# Substitutions in a minibinder against an ArpU family regulator

A tyrosine at the end of a helix, just ahead of a glycine and a run of charged loop residues, is the landmark of this site. The target is an ArpU family transcriptional regulator from Lactobacillaceae, possibly just one domain of it, and the binder is an 88-residue minibinder. All structures and binding effects here were computed, and none was tested experimentally.

Target: MGVLFKTKPVDKVKTGANVRAFFKNDVQELQAMAGRKLTGFITSPNLTKTGSSNHAINGIESCYLEAVNADQELETIAAAINTCSEKTKKIIIMRCIEERPHRQMEEYFCLSRSQYGLYQQKALCEFAENYARYGRELRVFAEN

Starting binder: GVDDFKNEMLATVKELLGGMPDIKKKISDFVKELFADIKKQINKGFKAYDYRKKFLKFLKKVLPKEPKIAAKLLKAFWKQLPKVVASQ

Structure prediction before any mutation:
């Protein structure tokens, strides 16, 4: 066995904020570039589209490669979501993608505000950890 | 191991760029260099996304007028990286 991966303590607050911002901003940009919704990748992770690209935008050749890259990034995000625990997956989909209000999440999970807040924080960090293996590094590591 | 994934990538380069020997050589050399670096880093905290970004940037530089070929190479590389991560 090689050297154990050293994972410094994660700053849960900052990591959670990065994940929320990622879904609010970066995922929206990726969807626009790819011309596809992330939800489509979650429900149908092995799409059977063959040789087709609907990502060409106004004949710009560099945009084609960027659209293909965005499509692959969305696939990676969906795979990371689908690898998460069922509770985390549901929280990410409902809270981050569907943007359901905090109160609705509390009611759905039958949790108090503070209890749901802890569950949400754990879910955001679980996603960041899973996504970091194949995608972008959203974790913020504490110095100590 | 990692060499198997490198060799599969090189085979894809040969298949797609057989008619463009100068570009084939440039991309093959870059793939060899990239996987050599991956091999060094695999026990030190491998960061797959950084290598995806490096490969994308390289393809934009050497294949600016062949986006369909570049896209096939990018897809092939993205397919290999999870296998490298899993092989740890």
């Amino acid at each position: 066995m090689g050297v154990l991966f050293k994972t410094k303590p994660v700053d849960k607050v900052k990591t959670g904020a990065n994940v929320r911002a990622f879904f609010k901003n970066d995922v929206q940009e990726l969807q626009a570039m790819a011309g596809r919704k992330l939800t489509g990748f979650i429900t149908s992770p092995n799409l059977t589209k063959t040789g087709s690209s609907n990502h060409a935008i106004n004949g710009i050749e560099s945009c084609y490669l960027e659209a293909v890259n965005a499509d692959q990034e969305l696939e990676t995000i969906a795979a990371a979501i689908n690898t998460c625990s069922e509770k985390t997956k549901k929280i990410i989909i409902m809270r981050c993608i569907e943007e359901r209000p905090h109160r609705q999440m509390e009611e759905y999970f039958c949790l108090s505000r503070s209890q749901y807040g802890l569950y949400q924080q754990k879910a955001l960090c679980e996603f960041a950890e899973n996504y970091a293996r194949y995608g972008r590094e959203l974790r913020v590591f504490a110095e100590n | 191991g990692v060499d198997d994934f490198k060799n599969e990538m090189l085979a894809t380069v040969k298949e797609l760029l057989g008619g463009m020997p100068d570009i084939k050589k440039k991309i093959s050399d870059f793939v060899k260099e990239l996987f050599a670096d991956i091999k060094k880093q695999i026990n030190k905290g491998f960061k797959a996304y950084d290598y995806r970004k490096k490969f994308l940037k390289f393809l934009k530089k050497v294949l600016p007028k062949e986006p369909k070929i570049a896209a096939k190479l990018l897809k092939a590389f993205w397919k290999q990286l999870p296998k490298v991560v899993a092989s740890q």

That tyrosine is target Tyr134, and the rest of the site lies mainly along a helical stretch from Glu61 to Thr76. The starting binder met this surface with its third helix (Tyr49, Arg52, Leu56, Lys60) and its fourth (Pro67 through Val85). Each mutant was compared with the working design, meaning the best sequence up to that point.

## Ala71Met

Ala71Met was predicted to be a large step back from the working design. Binder Ala71, in helix 4, had rested against target Val68, whereas the mutant could not be placed reliably on the target. Alanine lets two helices approach closely, and there was probably too little room for methionine's longer side chain.

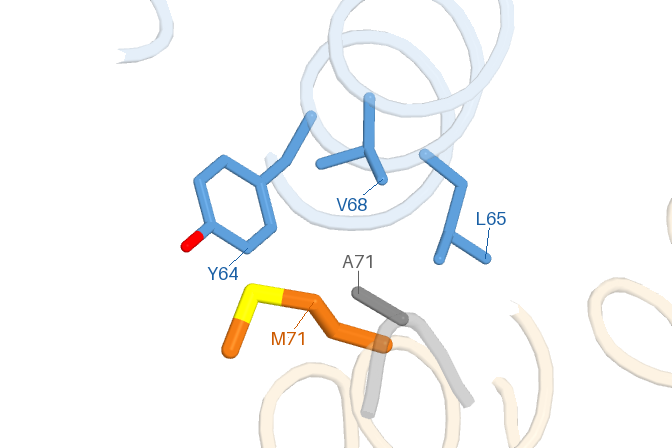
Ala71Met beside target Tyr64, Leu65 and Val68, with the old side chain in gray, the new one in orange and target residues in blue. These views use one predicted model apiece and draw its polar contacts as dashes; the text counts only contacts that most of the models share.

## Ala48Lys

Carrying Ala48Lys, the binder was expected to attach much less firmly. Binder Ala48, in helix 3, had only grazed target Arg133, and the lysine version gave no trustworthy complex. A long, positive side chain near that arginine may have brought repulsion, crowding or both.

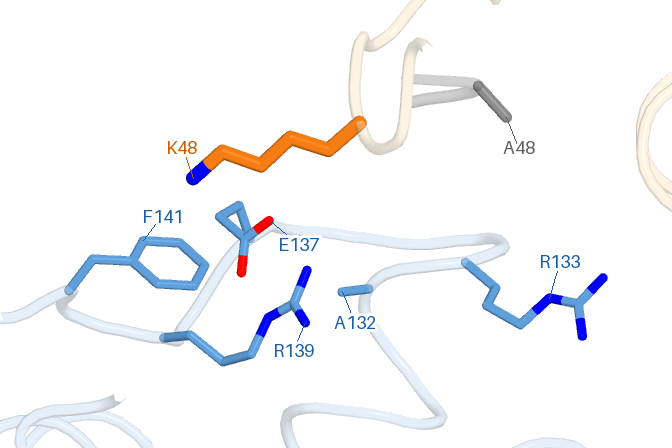
Ala48Lys overlaid on the earlier design's pose, with target Ala132, Arg133, Glu137, Arg139 and Phe141.

## Arg52Tyr

The Arg52Tyr mutant was modelled as a weaker binder than the working design. Binder Arg52, in helix 3, had hydrogen-bonded to the backbone of target Tyr134; with tyrosine, the binding geometry became uncertain. A stiff, neutral ring may be a poor replacement for a flexible chain with a charged, hydrogen-donating tip.

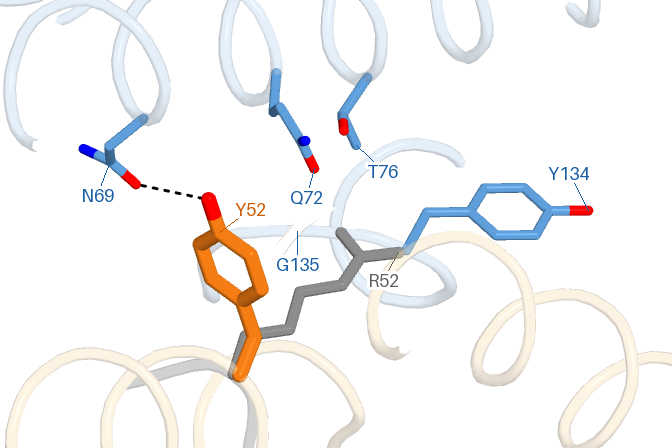
Arg52Tyr with target Asn69, Gln72, Thr76, Tyr134 and Gly135.

## Arg52Ile

Against the target, Arg52Ile performed worse than the working design in the predictions. Again no dependable arrangement emerged. Isoleucine's side chain cannot make the hydrogen bond that arginine had made to target Tyr134, which suggests that hydrophobic bulk was not what this spot needed.

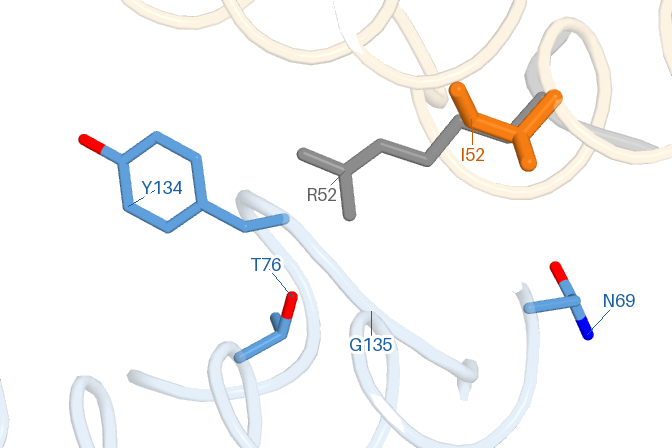
Arg52Ile superimposed on the earlier design's pose, with target Asn69, Thr76, Tyr134 and Gly135.

## Lys75Ile

Relative to the working design, Lys75Ile was predicted to bind better, and it was kept. Binder Lys75, in helix 4, had lain against target Val68 and Gln72, while isoleucine touched only Val68. Binder Pro67 also lost its contact with target Glu61 in this model.

The gain therefore did not come from added contacts. A compact hydrocarbon plausibly suits a valine neighbor better than lysine, whose charge is costly to shield from water.

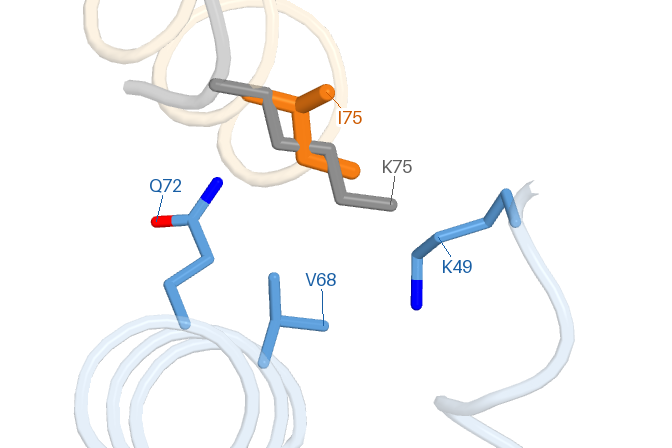
Lys75Ile with target Lys49, Val68 and Gln72.

## Leu74Phe

With Leu74Phe, the computed result was a severe impairment of binding. Binder Leu74, in helix 4, had nestled against target Leu65, Asn69 and Gln72, and the mutant had no convincing docked position. Both side chains are hydrophobic, so size and shape were the likelier problem: the rigid ring may not have fitted between the helices.

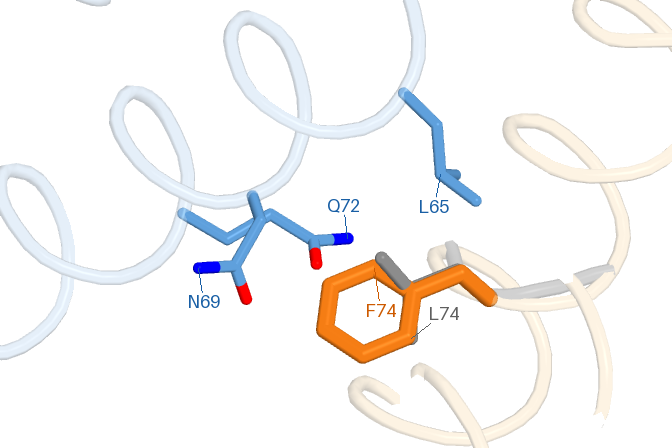
Leu74Phe laid over the earlier design's pose, with target Leu65, Asn69 and Gln72.

## Arg52Lys

Arg52Lys came out as a predicted improvement and joined Ile75 in the working design. By this stage binder Arg52 no longer held any consistent contact with the target. Lysine hydrogen-bonded to target Asn69 and Gln72 and also leaned against Gln72.

The charge was unchanged, so geometry probably mattered. Lysine's small ammonium tip may fit between these amides more readily than arginine's broad, flat guanidinium group.

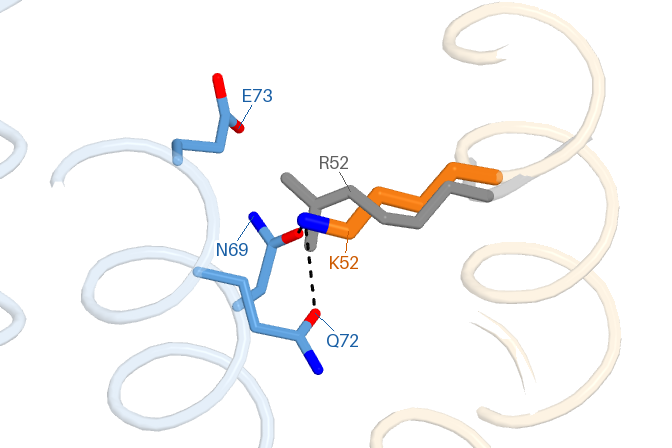
Arg52Lys with target Asn69, Gln72 and Glu73.

## Tyr49Gln

With Tyr49Gln, the binder was predicted to hold the target far less firmly. Binder Tyr49, in helix 3, had hydrogen-bonded to target Glu73 and Arg136 while lying against both and against Gly135. The glutamine mutant did not settle into a credible complex. Glutamine can form hydrogen bonds, but it lacks the broad ring that apparently helped bridge the target's helix and loop.

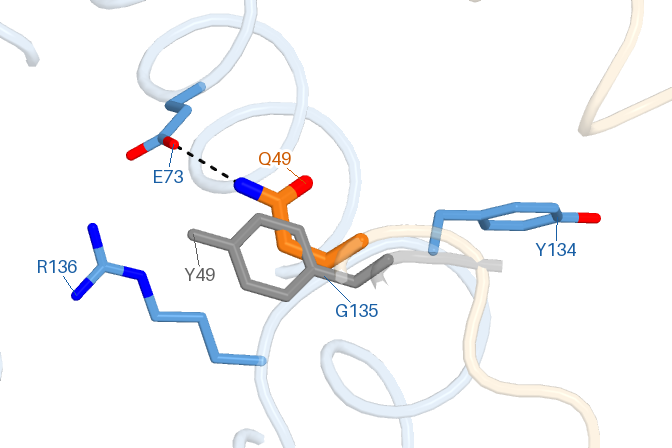
Tyr49Gln with target Glu73, Tyr134, Gly135 and Arg136.

## Pro67Glu

The Pro67Glu mutant was about equal to the working design in predicted binding and was not adopted. Binder Pro67, at the start of helix 4, touched target Glu61 and Tyr64 in the working model. Glutamate instead touched Cys63 and Tyr64 and hydrogen-bonded to the backbone of Tyr64 and Leu65. Farther along, binder Trp78 lost a contact with target Tyr134, so gains and losses may have cancelled.

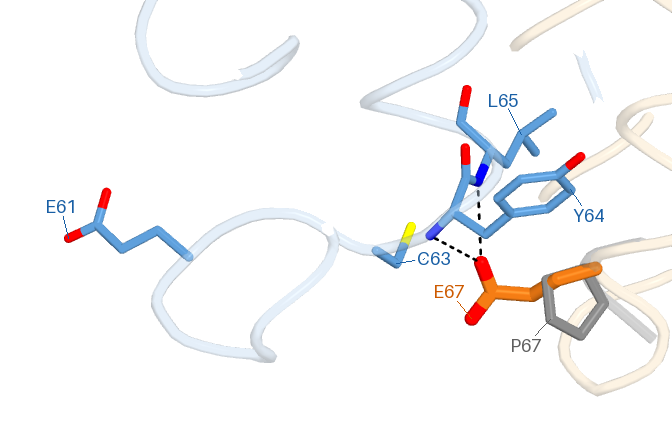
Pro67Glu with target Glu61, Cys63, Tyr64 and Leu65.

## Lys52Glu

In the modelling, Lys52Glu performed far worse than the working design. Binder Lys52 had donated hydrogen bonds to target Asn69 and Gln72, and glutamate left the binder without a well-defined placement. A carboxylate cannot act as that donor, and its negative charge may also have been repelled by nearby target Glu73.

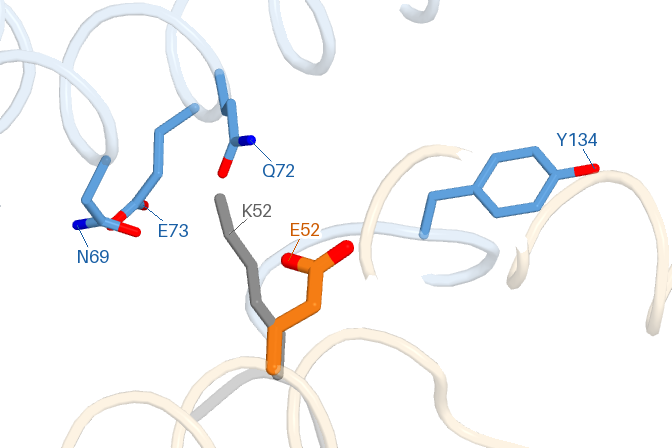
Lys52Glu mapped onto the earlier design's pose, with target Asn69, Gln72, Glu73 and Tyr134.

## Pro67Asn

Compared with the working design, Pro67Asn was expected to bind worse. Asparagine kept the proline's contact with target Glu61 and hydrogen-bonded to the backbone of Leu65, but it no longer touched Tyr64. Binder Trp78 again came away from target Tyr134.

Glutamate had shared that second loss at no net cost. Its hold on Tyr64 may explain the difference, though the contacts do not settle it.

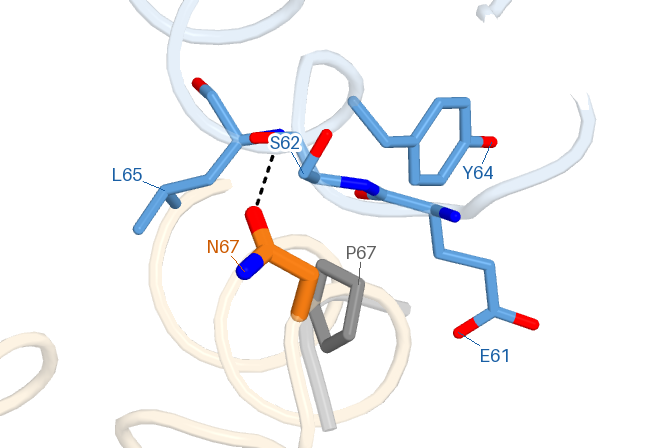
Pro67Asn with target Glu61, Ser62, Tyr64 and Leu65.

## Tyr49His

The modelled consequence of Tyr49His was impaired binding. Histidine still lay against target Gly135 and Arg136, but it lost the tyrosine's hydrogen bonds and all contact with Glu73. Binder Trp78 also lost touch with target Tyr134.

The decline was milder than with glutamine. A ring seems to preserve the fit against the loop, while reaching Glu73 may take tyrosine's length and hydroxyl.

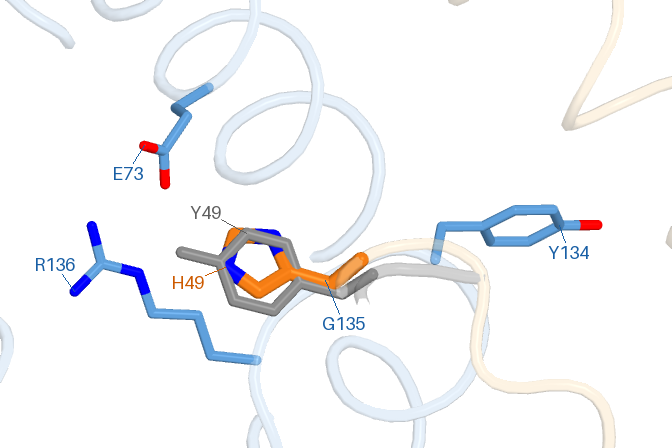
Tyr49His with target Glu73, Tyr134, Gly135 and Arg136.

## Lys52His

Lys52His registered as a large predicted regression. Where binder Lys52 had engaged target Asn69 and Gln72, histidine yielded no reliable bound structure. It can donate hydrogen bonds, but it is shorter, stiffer and mostly uncharged at neutral pH, so it probably could not stand in for lysine.

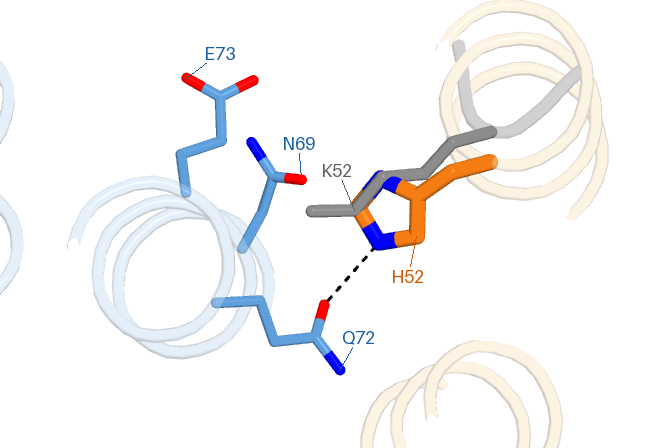
Lys52His with target Asn69, Gln72 and Glu73.

## Pro82Lys

Carrying Pro82Lys, the binder was predicted to attach much more firmly, and the substitution entered the working design. Binder Pro82, in helix 4, had by then only brushed target Tyr134. Lysine packed against that tyrosine, and binder Val85 gained a contact with target Arg133.

Lysine's methylene chain can lie along an aromatic ring. Removing a proline also restores a backbone hydrogen-bond donor, which may have steadied the helix. This single mutant could not separate those explanations.

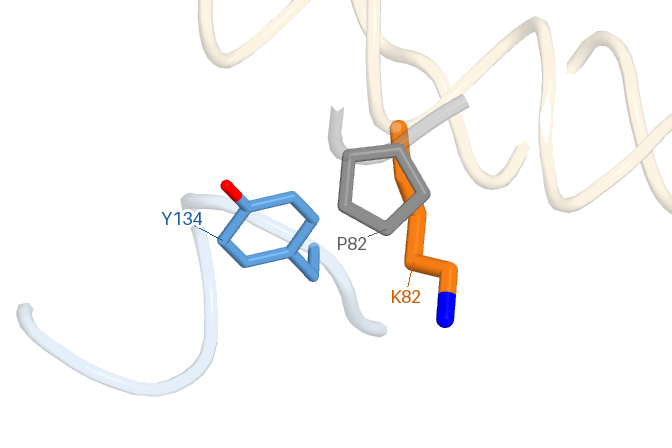
Pro82Lys beside target Tyr134.

## Lys52Ala

The Lys52Ala mutant was computed to be a far weaker binder than the working design. Trimming binder Lys52 to a methyl group removed the side chain that had bonded to target Asn69 and Gln72, and the model no longer docked convincingly. Since alanine is unlikely to clash, the lysine was probably contributing something of its own.

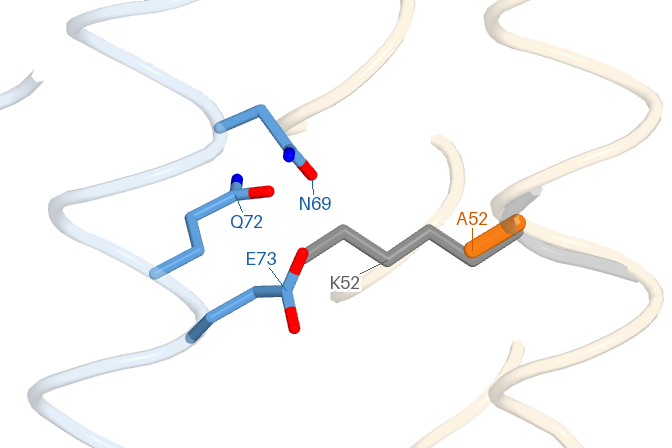
Lys52Ala placed on the earlier design's pose, with target Asn69, Gln72 and Glu73.

## Lys60Asn

Against the target, Lys60Asn performed on a par with the working design in the predictions, so lysine stayed. The salt bridge from binder Lys60, in helix 3, to target Glu66 became a hydrogen bond from asparagine to the same residue. A neutral polar partner was apparently enough. Binder Pro67 also slipped off target Tyr64, a reason not to lean heavily on that contact to explain Pro67Asn.

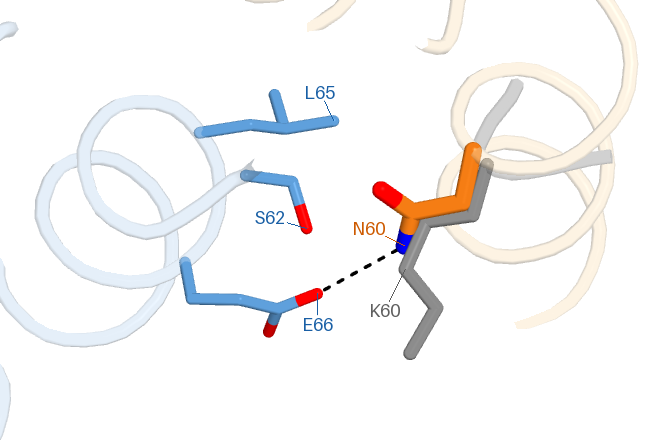
Lys60Asn with target Ser62, Leu65 and Glu66.

## Leu74Asn

Relative to the working design, Leu74Asn was expected to bind about the same, and it was not carried forward. Asparagine kept the leucine's contact with target Leu65, gave up Asn69, and traded packing on Gln72 for a hydrogen bond. Binder Lys60 gained packing against target Glu66, while binder Lys52 lost its packing against Gln72.

Set beside the phenylalanine result, this suggests that size mattered more than hydrophobicity at binder position 74.

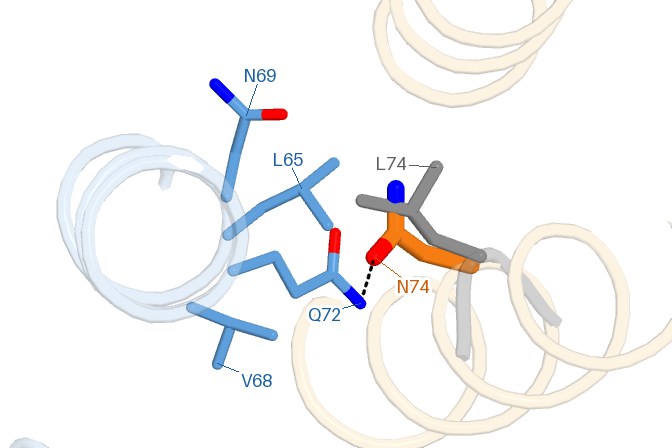
Leu74Asn with target Leu65, Val68, Asn69 and Gln72.

## The resulting design

The best design was Arg52Lys + Lys75Ile + Pro82Lys. It was predicted to bind far better than the starting sequence, and its interface was modelled with confidence.

Final binder: GVDDFKNEMLATVKELLGGMPDIKKKISDFVKELFADIKKQINKGFKAYDYKKKFLKFLKKVLPKEPKIAAKLLIAFWKQLKKVVASQ

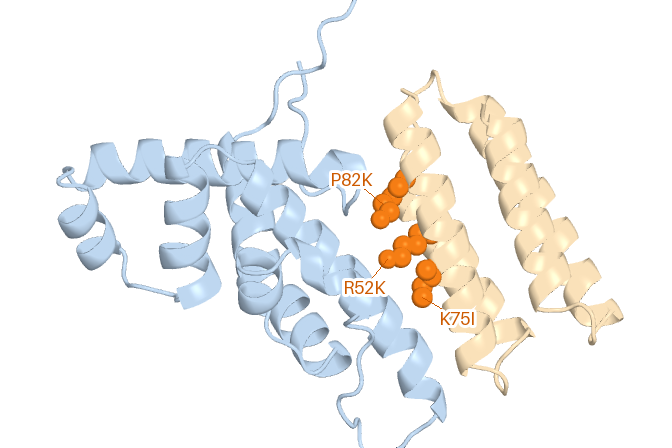
The whole final complex, with the target in pale blue, the binder in pale orange and the side chains that differ from the start as orange spheres.

## What this target wants from a binder

On binder helix 3, the predictions favor tyrosine at position 49, spanning target Glu73 and the Gly135–Arg136 loop. They also favor lysine at 52, whose slender, positive side chain reaches target Asn69 and Gln72. Position 60 appears more relaxed, accepting lysine or asparagine opposite target Glu66.

On helix 4, they favor a close fit to the target's helical face: alanine at 71 and isoleucine at 75 against Val68, and a medium-sized leucine or asparagine at 74 against Leu65 and Gln72. Position 67 takes proline or glutamate. Opposite target Tyr134, lysine at 82 is strongly favored over proline. Binder Leu56, Trp78 and Val85 also contact the target, and Lys47 pairs with target Glu137 despite lying near Arg139, but these positions were never varied.

The predictions argue against extra bulk at binder positions 71 and 74, lysine at 48 near target Arg133, and asparagine at 67. They also disfavor glutamine or histidine in place of Tyr49, and short, acidic, aromatic or purely hydrophobic side chains at 52.